# Nanobody edits against a bacterial ASCH domain

The nanobody covered a strand of a bacterial ASCH domain-containing protein, together with nearby loops and one side of a helix. All structures were computed, and every effect on binding is a model's judgement of the predicted interface, not a measurement.

Target: MNHLVFLEPRAMELEKILSGVKTMIAKEFDPARSNGHSVRPGDRLYFLRNKDECDLRVKATVVRVVPLINCLNEDLSQTLKEMQPKLQLTEEQFDFWSTTKQVLLVEFVSAQKITPIHVASNKITDRSDWIAFEDFSLITE

Starting nanobody: QVQLQESGGGLVQAGGSLRLSCAVSGITVSKLQMYWYRQAPGKQRELVAIISTEGSTFYADSAKGRFTISRDNTKNTVYLQMDNLKPEDTAVYYCNALRRAGLYWGQGTQVTVSS

Predicted complex (target, then binder):
């Protein structure tokens, strides 16, 4: 399975990923919605700088997926602090994820630049920061 | 050193029940968010259930209504009660914990459900 991942440019996430210091990313985990497009080890990630970017520039391979639930007395902020060496969250991002009810932490390896692949924005109907797809023909022209 | 050991697997007929145990050593189980995963032959490992440090639970769709994760702090053990078992539940079941030093996995316990 392949995934489009739209990054936060103000957080310099693409740069952190390419330098090798950031090897983990957080996403919302909603079990009520379905497991049909769950992220799994071996899946491929394709990073875009932001939602306005149409070119895939970086790929990586998923190696670990950690689901977390945020409960009343559970200190998700403590777990995120422990993962910060890999997550490299800004203060604003940390505050956001520490209050999110259900979080999926996705660890990846082998982040590398690729020859840019143009994404057809008219084929992307989902407004999510994270979009699963099986075949590049579904997202390219 | 944190160690996890699963037990309680075996052969059971469809419609039957099993209770899996995950004995935790090296840390108090109530300090951990604990997981059950399973891996069927030829398939990727999939999440089954989570129990938080506070006892809140999550279940994958395949487990809802049939499986129950629980914890006994006096025995430092996490359980997976599996009821109304189906042949598609046949897998190796793993317990898992995430802590500062990384992931801790048990060796797994085989569950086989005959039709």
């Amino acid at each position: 399975m392949n995934h489009l991942v739209f990054l936060e440019p103000r957080a310099m996430e693409l740069e952190k990923i390419l330098s090798g210091v950031k090897t983990m990313i957080a996403k919302e985990f909603d079990p009520a919605r379905s497991n049909g497009h769950s992220v799994r080890p071996g899946d491929r990630l394709y990073f875009l700088r932001n939602k306005d970017e149409c070119d895939l520039r970086v790929k990586a391979t998923v190696v670990r997926v950690v689901p977390l639930i945020n409960c009343l007395n559970e200190d998700l902020s403590q777990t995120l602090k422990e993962m910060q060496p890999k997550l490299q969250l800004t203060e604003e991002q940390f505050d956001f994820w520490s209050t999110t009810k259900q979080v999926l932490l996705v660890e990846f390896v082998s982040a590398q630049k690729i020859t840019p692949i143009h994404v057809a924005s008219n084929k992307i109907t989902d407004r999510s920061d994270w979009i699963a797809f099986e075949d590049f023909s579904l997202i390219t022209e | 050193q944190v160690q996890l050991q699963e037990s309680g697997g075996g052969l059971v007929q469809a419609g039957g029940s099993l209770r899996l145990s995950c004995a935790v050593s090296g840390i108090t189980v109530s300090k951990l968010q604990m997981y059950w995963y399973r891996q069927a032959p030829g398939k990727q490992r999939e999440l089954v259930a989570i129990i938080s440090t506070e006892g809140s639970t999550f279940y994958a769709d395949s487990a809802k209504g049939r499986f129950t994760i629980s914890r006994d702090n006096t025995k430092n053990t996490v359980y997976l009660q599996m009821d109304n078992l189906k042949p598609e539940d046949t897998a190796v079941y793993y317990c898992n914990a995430l802590r500062r030093a990384g992931l801790y996995w048990g060796q797994g316990t085989q569950v086989t459900v005959s039709s």

Residues are numbered sequentially along each chain, without an antibody numbering scheme. The target's strand ran from Arg64 to Ile69, continued as a loop through Cys71, and led to a helix bearing Asp75, Thr79, Glu82 and Met83. Each trial edited the running best, initially the starting nanobody.

## The strand and the helix

Trial 1 combined Tyr35Phe in CDR1 with Gly102Ile in CDR3, and the variant was less likely to bind, by the model. The binder's Tyr35 had lain against the target's Pro67 and hydrogen-bonded to its backbone, while Gly102 had no consistent partner. The variant could not be placed reliably and was dropped. Loss of the tyrosine hydroxyl was a plausible cause, but so was crowding by isoleucine.

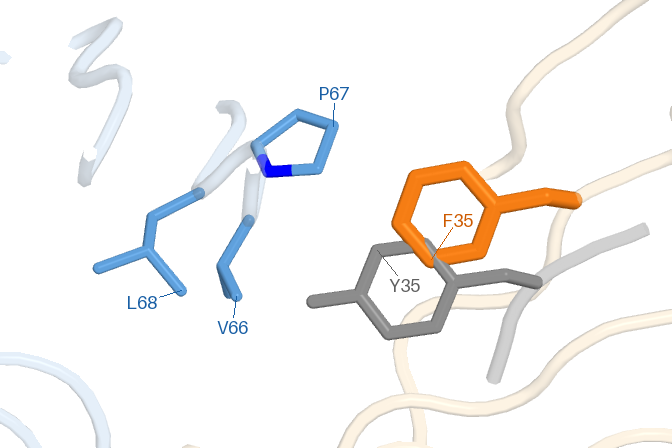
Tyr35Phe beside the target's Val66, Pro67 and Leu68, with the old side chain in gray, the new one in orange and target residues in blue. Dashes in these pictures mark polar contacts in a single prediction; some don't hold up in repeat predictions, and the text doesn't count them.

Trial 2 paired Ser56Ala in CDR2 with Arg100Gly in CDR3, which together were expected to help. Ser56 had rested on the target's Cys71, whereas alanine only grazed Ile69 and Cys71. Arg100 had lain against the target's Glu82, whereas glycine brushed Thr79, Glu82 and Met83. The binder's framework Leu47 also reached the target's Phe29. Removing a long side chain may have let CDR3 settle against the helix, although neither edit was isolated. This became the running best.

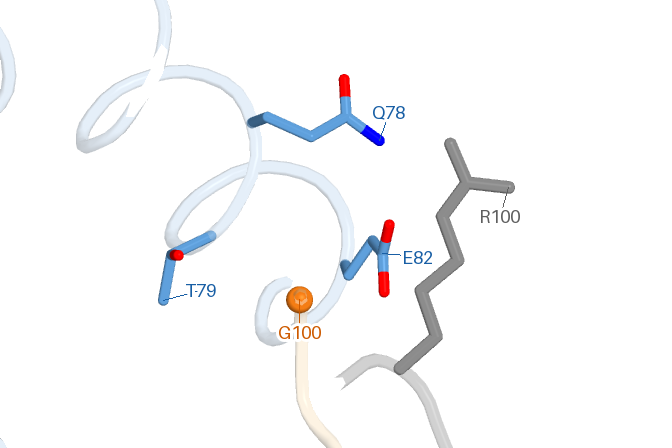
Arg100Gly near the target's Gln78, Thr79 and Glu82.

## CDR2 and the target's loops

In trial 3, Thr57Ile left the predicted likelihood of binding about the same. Both residues made only glancing contact with the target's Ile69, so the added hydrophobic bulk apparently found little to cover. The edit was not kept.

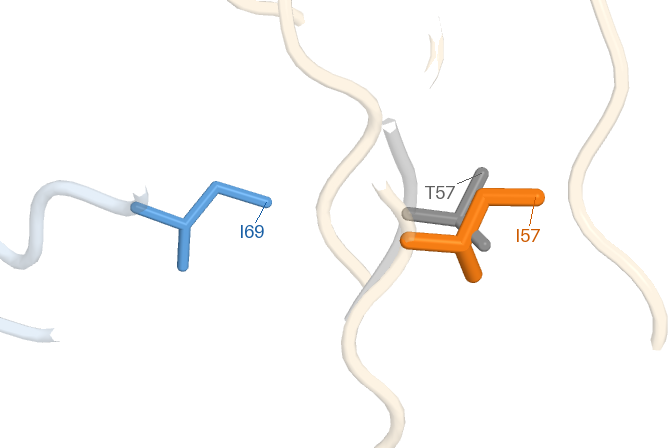
Thr57Ile next to the target's Ile69.

Phe58Met, in trial 4, was expected neither to help nor to hurt. The phenylalanine had covered the target's Phe29, Pro31 and Ile69, and methionine preserved those contacts while reaching Gln102. A long, flexible hydrophobic chain thus seemed able to stand in for the ring. The running best retained Phe58.

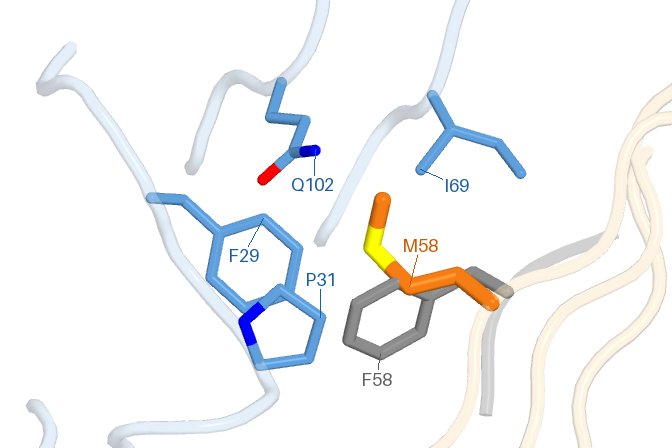
Phe58Met among the target's Phe29, Pro31, Ile69 and Gln102.

Trial 5 introduced Glu54Tyr in CDR2 and Arg99Thr in CDR3, and the model rated binding less likely. Glu54 had contacted the target's Cys71 and Asn73, close to the like charge of Asp75. Tyrosine removed that repulsion, lay against Cys71, Leu72 and Asp75, and hydrogen-bonded to Glu74. Position 99 stayed peripheral, with threonine skimming Glu82 and Met83.

Although the binder's Ser52, Leu98 and Leu103 also gained contacts, its Ala101 lost a backbone hydrogen bond to Glu82 and its packing against Glu82 and Met83. That loss at the helix may have outweighed the gains. Both edits were discarded.

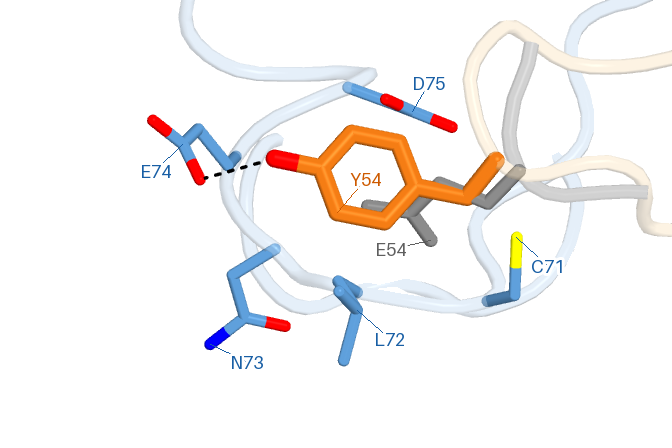
Glu54Tyr along the target's Cys71, Leu72, Asn73, Glu74 and Asp75.

## CDR1 and CDR3 along the strand

Trial 6 tested Leu98Thr in CDR3, which was expected to hurt badly. Leucine had sat against the target's Val66, and with threonine the model found no dependable arrangement of the complex. The shorter, more polar side chain probably could not cover this hydrophobic spot. Leu98 stayed.

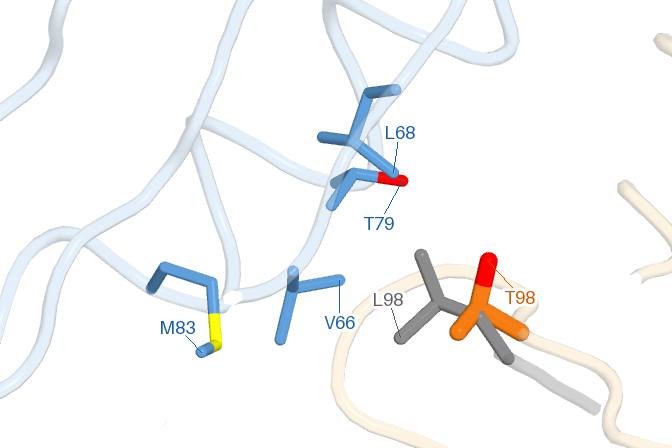
Leu98Thr near the target's Val66, Leu68, Thr79 and Met83.

Gln33Phe in CDR1 and Ala56Ser in CDR2 made up trial 7, and left the nanobody far less likely to bind, by the model. Gln33 had hydrogen-bonded to the backbone of the target's Ile69, and Ala56 had lightly touched Ile69 and Cys71. The variant's placement was uncertain, and it was set aside. Because the starting design had accommodated Ser56, the bulky ring was the likelier culprit, though this remained an inference.

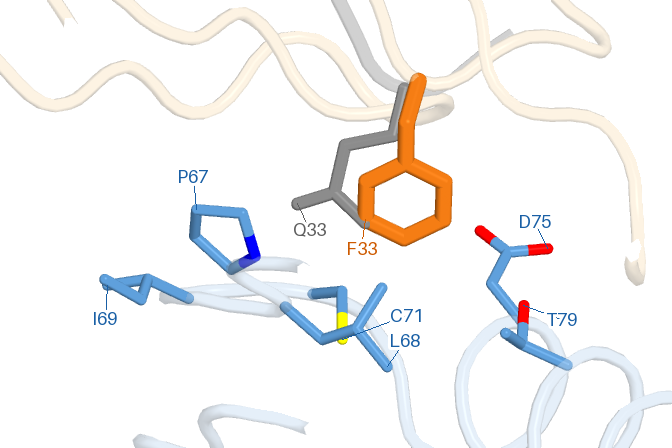
Gln33Phe amid the target's Pro67, Leu68, Ile69, Cys71, Asp75 and Thr79.

Trial 8 made the single edit Gln33Ile, and predicted binding became more likely. Isoleucine gave up the hydrogen bond to Ile69 and instead rested on the target's Cys71. The backbone of the binder's Thr57 gained a hydrogen bond to Asn70, while Leu47, Ser52 and Glu54 lost contact with Phe29, Ile69 and Cys71, respectively. Glutamine's hydrogen bond was therefore dispensable, and a compact hydrophobic side chain seemed to fit where a ring might have been too large. The edit entered the running best.

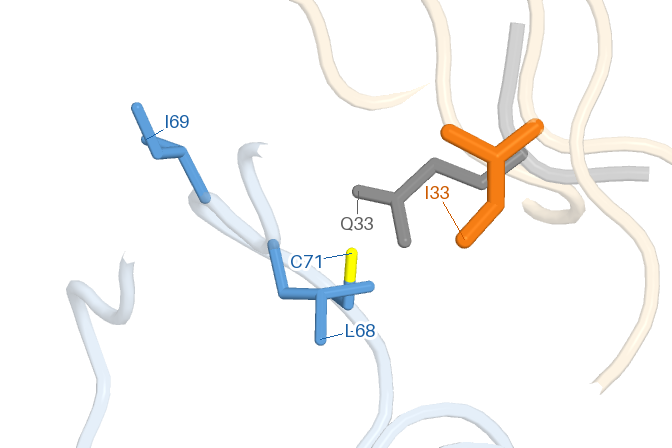
Gln33Ile beside the target's Leu68, Ile69 and Cys71.

In trial 9, Tyr35His was expected to hurt severely, and it was rejected. The model could no longer position the binder with confidence. Histidine can donate a hydrogen bond but is shorter than tyrosine, so it may have failed to reach the backbone of the target's Pro67. Together with trial 1, this suggested that both the ring and the hydroxyl at its tip mattered.

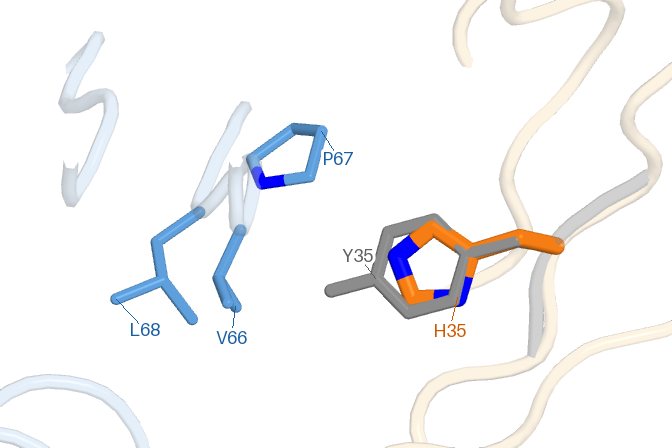
Tyr35His, with the variant laid onto the earlier design's pose, near the target's Val66, Pro67 and Leu68.

Trial 10 brought Gly102Ala and Leu103Gln into CDR3, giving a design more likely to bind, by the model. Position 102 had no lasting target contact before or after. Leu103 had leaned on the target's Arg64, and glutamine formed a hydrogen bond with it. An amide may be a better partner for arginine's charged tip, but alanine could also have contributed by stiffening the loop. Both edits were carried forward.

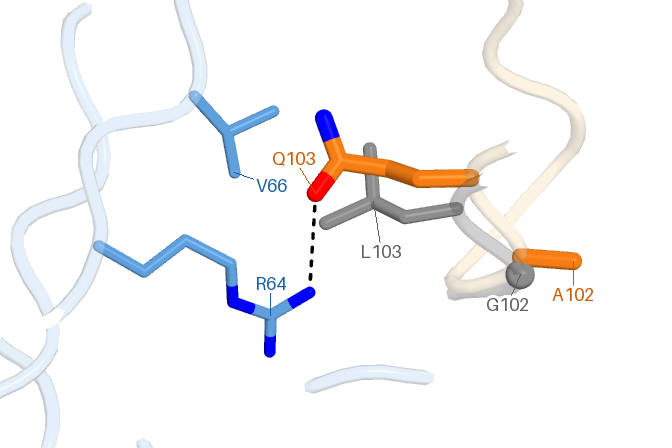
Leu103Gln and Gly102Ala, shown with the target's Arg64 and Val66.

## The CDR2 and CDR3 flanks

Trial 11 combined Ala56Val with Phe58Val, a pair expected to hurt greatly. Ala56 had just grazed the target's Asn70, whereas valine pressed against Ile69 and Cys71. Phe58 had covered Phe29 and Ile69, but its replacement met Pro31 and Ile69. The binder shifted, gaining contacts through Leu47, Ser52 and Asp61 while separating Ile33 from Cys71 and breaking the bond between Gln103 and Arg64. Either extra bulk at 56 or shorter reach at 58 could have displaced it. Neither edit was kept.

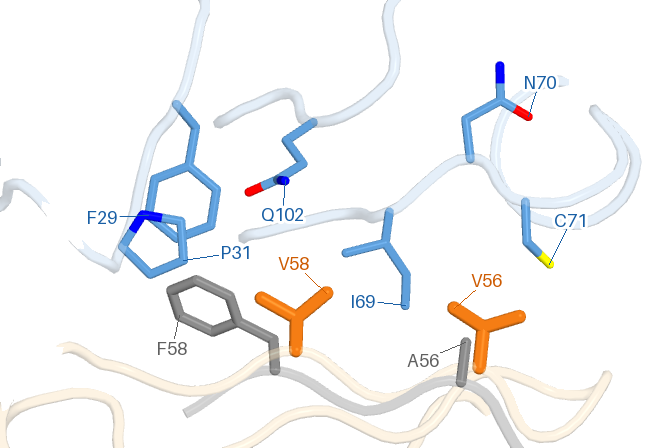
Phe58Val and Ala56Val among the target's Phe29, Pro31, Ile69, Asn70 and Cys71.

Trial 12 paired Ala56Val with Phe58Asn, and the model judged binding much less likely. Here Val56 rested on the target's Asn70, while the small, polar Asn58 kept Ile69 but lost Phe29. Trials 11 and 12 shared both Val56 and the loss of contact between position 58 and Phe29, so these causes could not be separated. The running best stood.

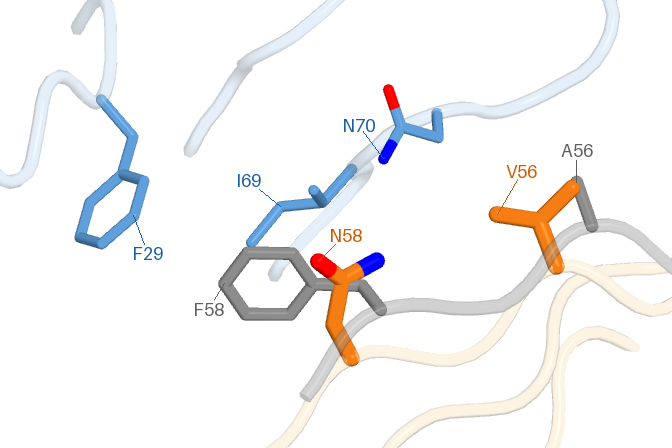
Phe58Asn and Ala56Val near the target's Phe29, Ile69 and Asn70.

Arg99Tyr, in trial 13, was expected to do substantial harm and was not adopted. Arginine and tyrosine each only skimmed the target's Glu82, and the binder's Phe58 gained contact with Pro31. The contacts did not explain the result. Arginine may have supported the shape of CDR3 or offered longer-range attraction to the acidic helix.

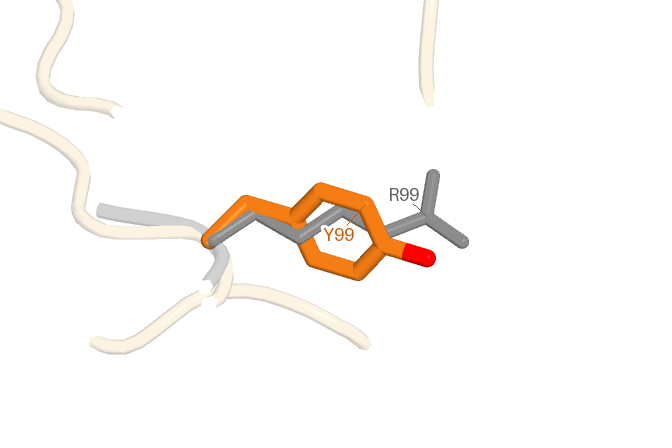
Arg99Tyr, with no target residue close enough to be drawn.

Trial 14 reversed a charge with Glu54Lys, making the nanobody less likely to bind, by the model. Glutamate had lain against the target's Leu72, whereas lysine met Glu74. The binder moved, with Leu47 reaching Phe29 and Phe58 reaching Pro31 and Gln102, but Ile33 left Cys71. Any benefit of pairing opposite charges seemed insufficient to offset the displacement, and Glu54 was retained.

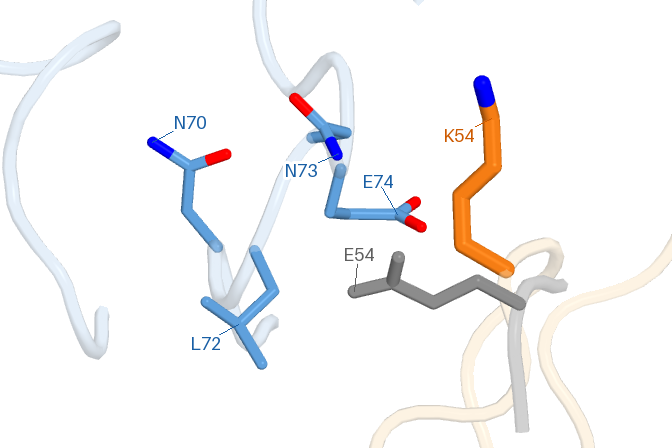
Glu54Lys beside the target's Asn70, Leu72, Asn73 and Glu74.

Trial 15 restored the original residue with Gly100Arg, which was expected to hurt markedly. The glycine backbone had hydrogen-bonded to the target's Thr79, and with arginine no reliable complex emerged. The starting design had accommodated arginine, so the edited binder may have come to depend on a closer approach to the helix. Gly100 remained.

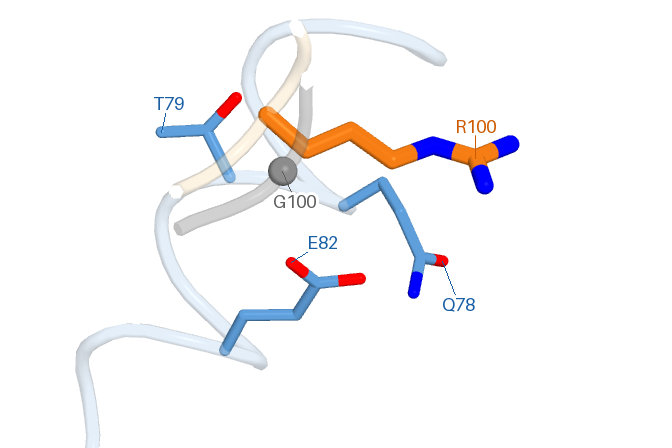
Gly100Arg near the target's Gln78, Thr79 and Glu82.

## The whole interface

The best design overall came from trial 10 and carried Gln33Ile, Ser56Ala, Arg100Gly, Gly102Ala and Leu103Gln. By the model, it was far more likely to bind than the starting nanobody, and its interface was confidently predicted.

Final nanobody: QVQLQESGGGLVQAGGSLRLSCAVSGITVSKLIMYWYRQAPGKQRELVAIISTEGATFYADSAKGRFTISRDNTKNTVYLQMDNLKPEDTAVYYCNALRGAAQYWGQGTQVTVSS

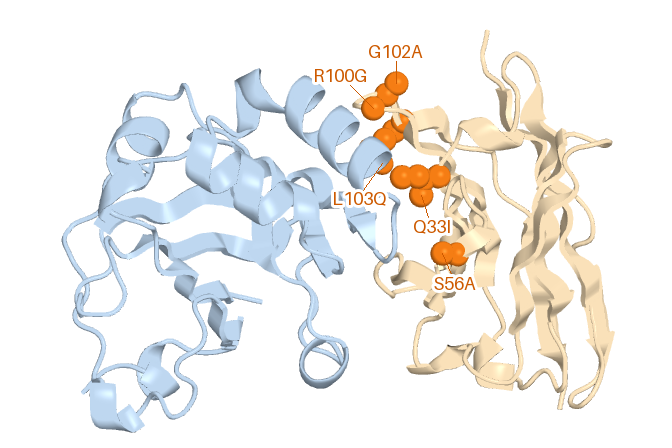
The final complex, with the target in pale blue, the binder in pale orange and side chains that differ from the start as orange spheres.

Along the target's strand and the loop after it, the predictions favored hydrophobic cover with well-placed hydrogen bonds. The binder's Tyr35 supplied a ring and hydroxyl for Pro67, Leu98 covered Val66, and the compact Ile33 met Cys71. Position 58 appeared to need a large hydrophobic residue, phenylalanine or methionine, spanning Phe29 and Ile69. At the edge, polar Gln103 paired with the target's Arg64, though its benefit was seen only alongside Ala102.

At the helix, the predictions favored small residues, with the binder's Gly100 and Ala101 offering backbone hydrogen bonds to the target's Thr79 and Glu82. They argued against shortening the binder's side chains at 35 or 98, adding bulk at 100, or replacing Arg99 or Glu54, and less certainly against a ring at 33 or valine at 56. Extra contacts were not expected to help when they came at the expense of the hold on the target's Cys71 or its helix.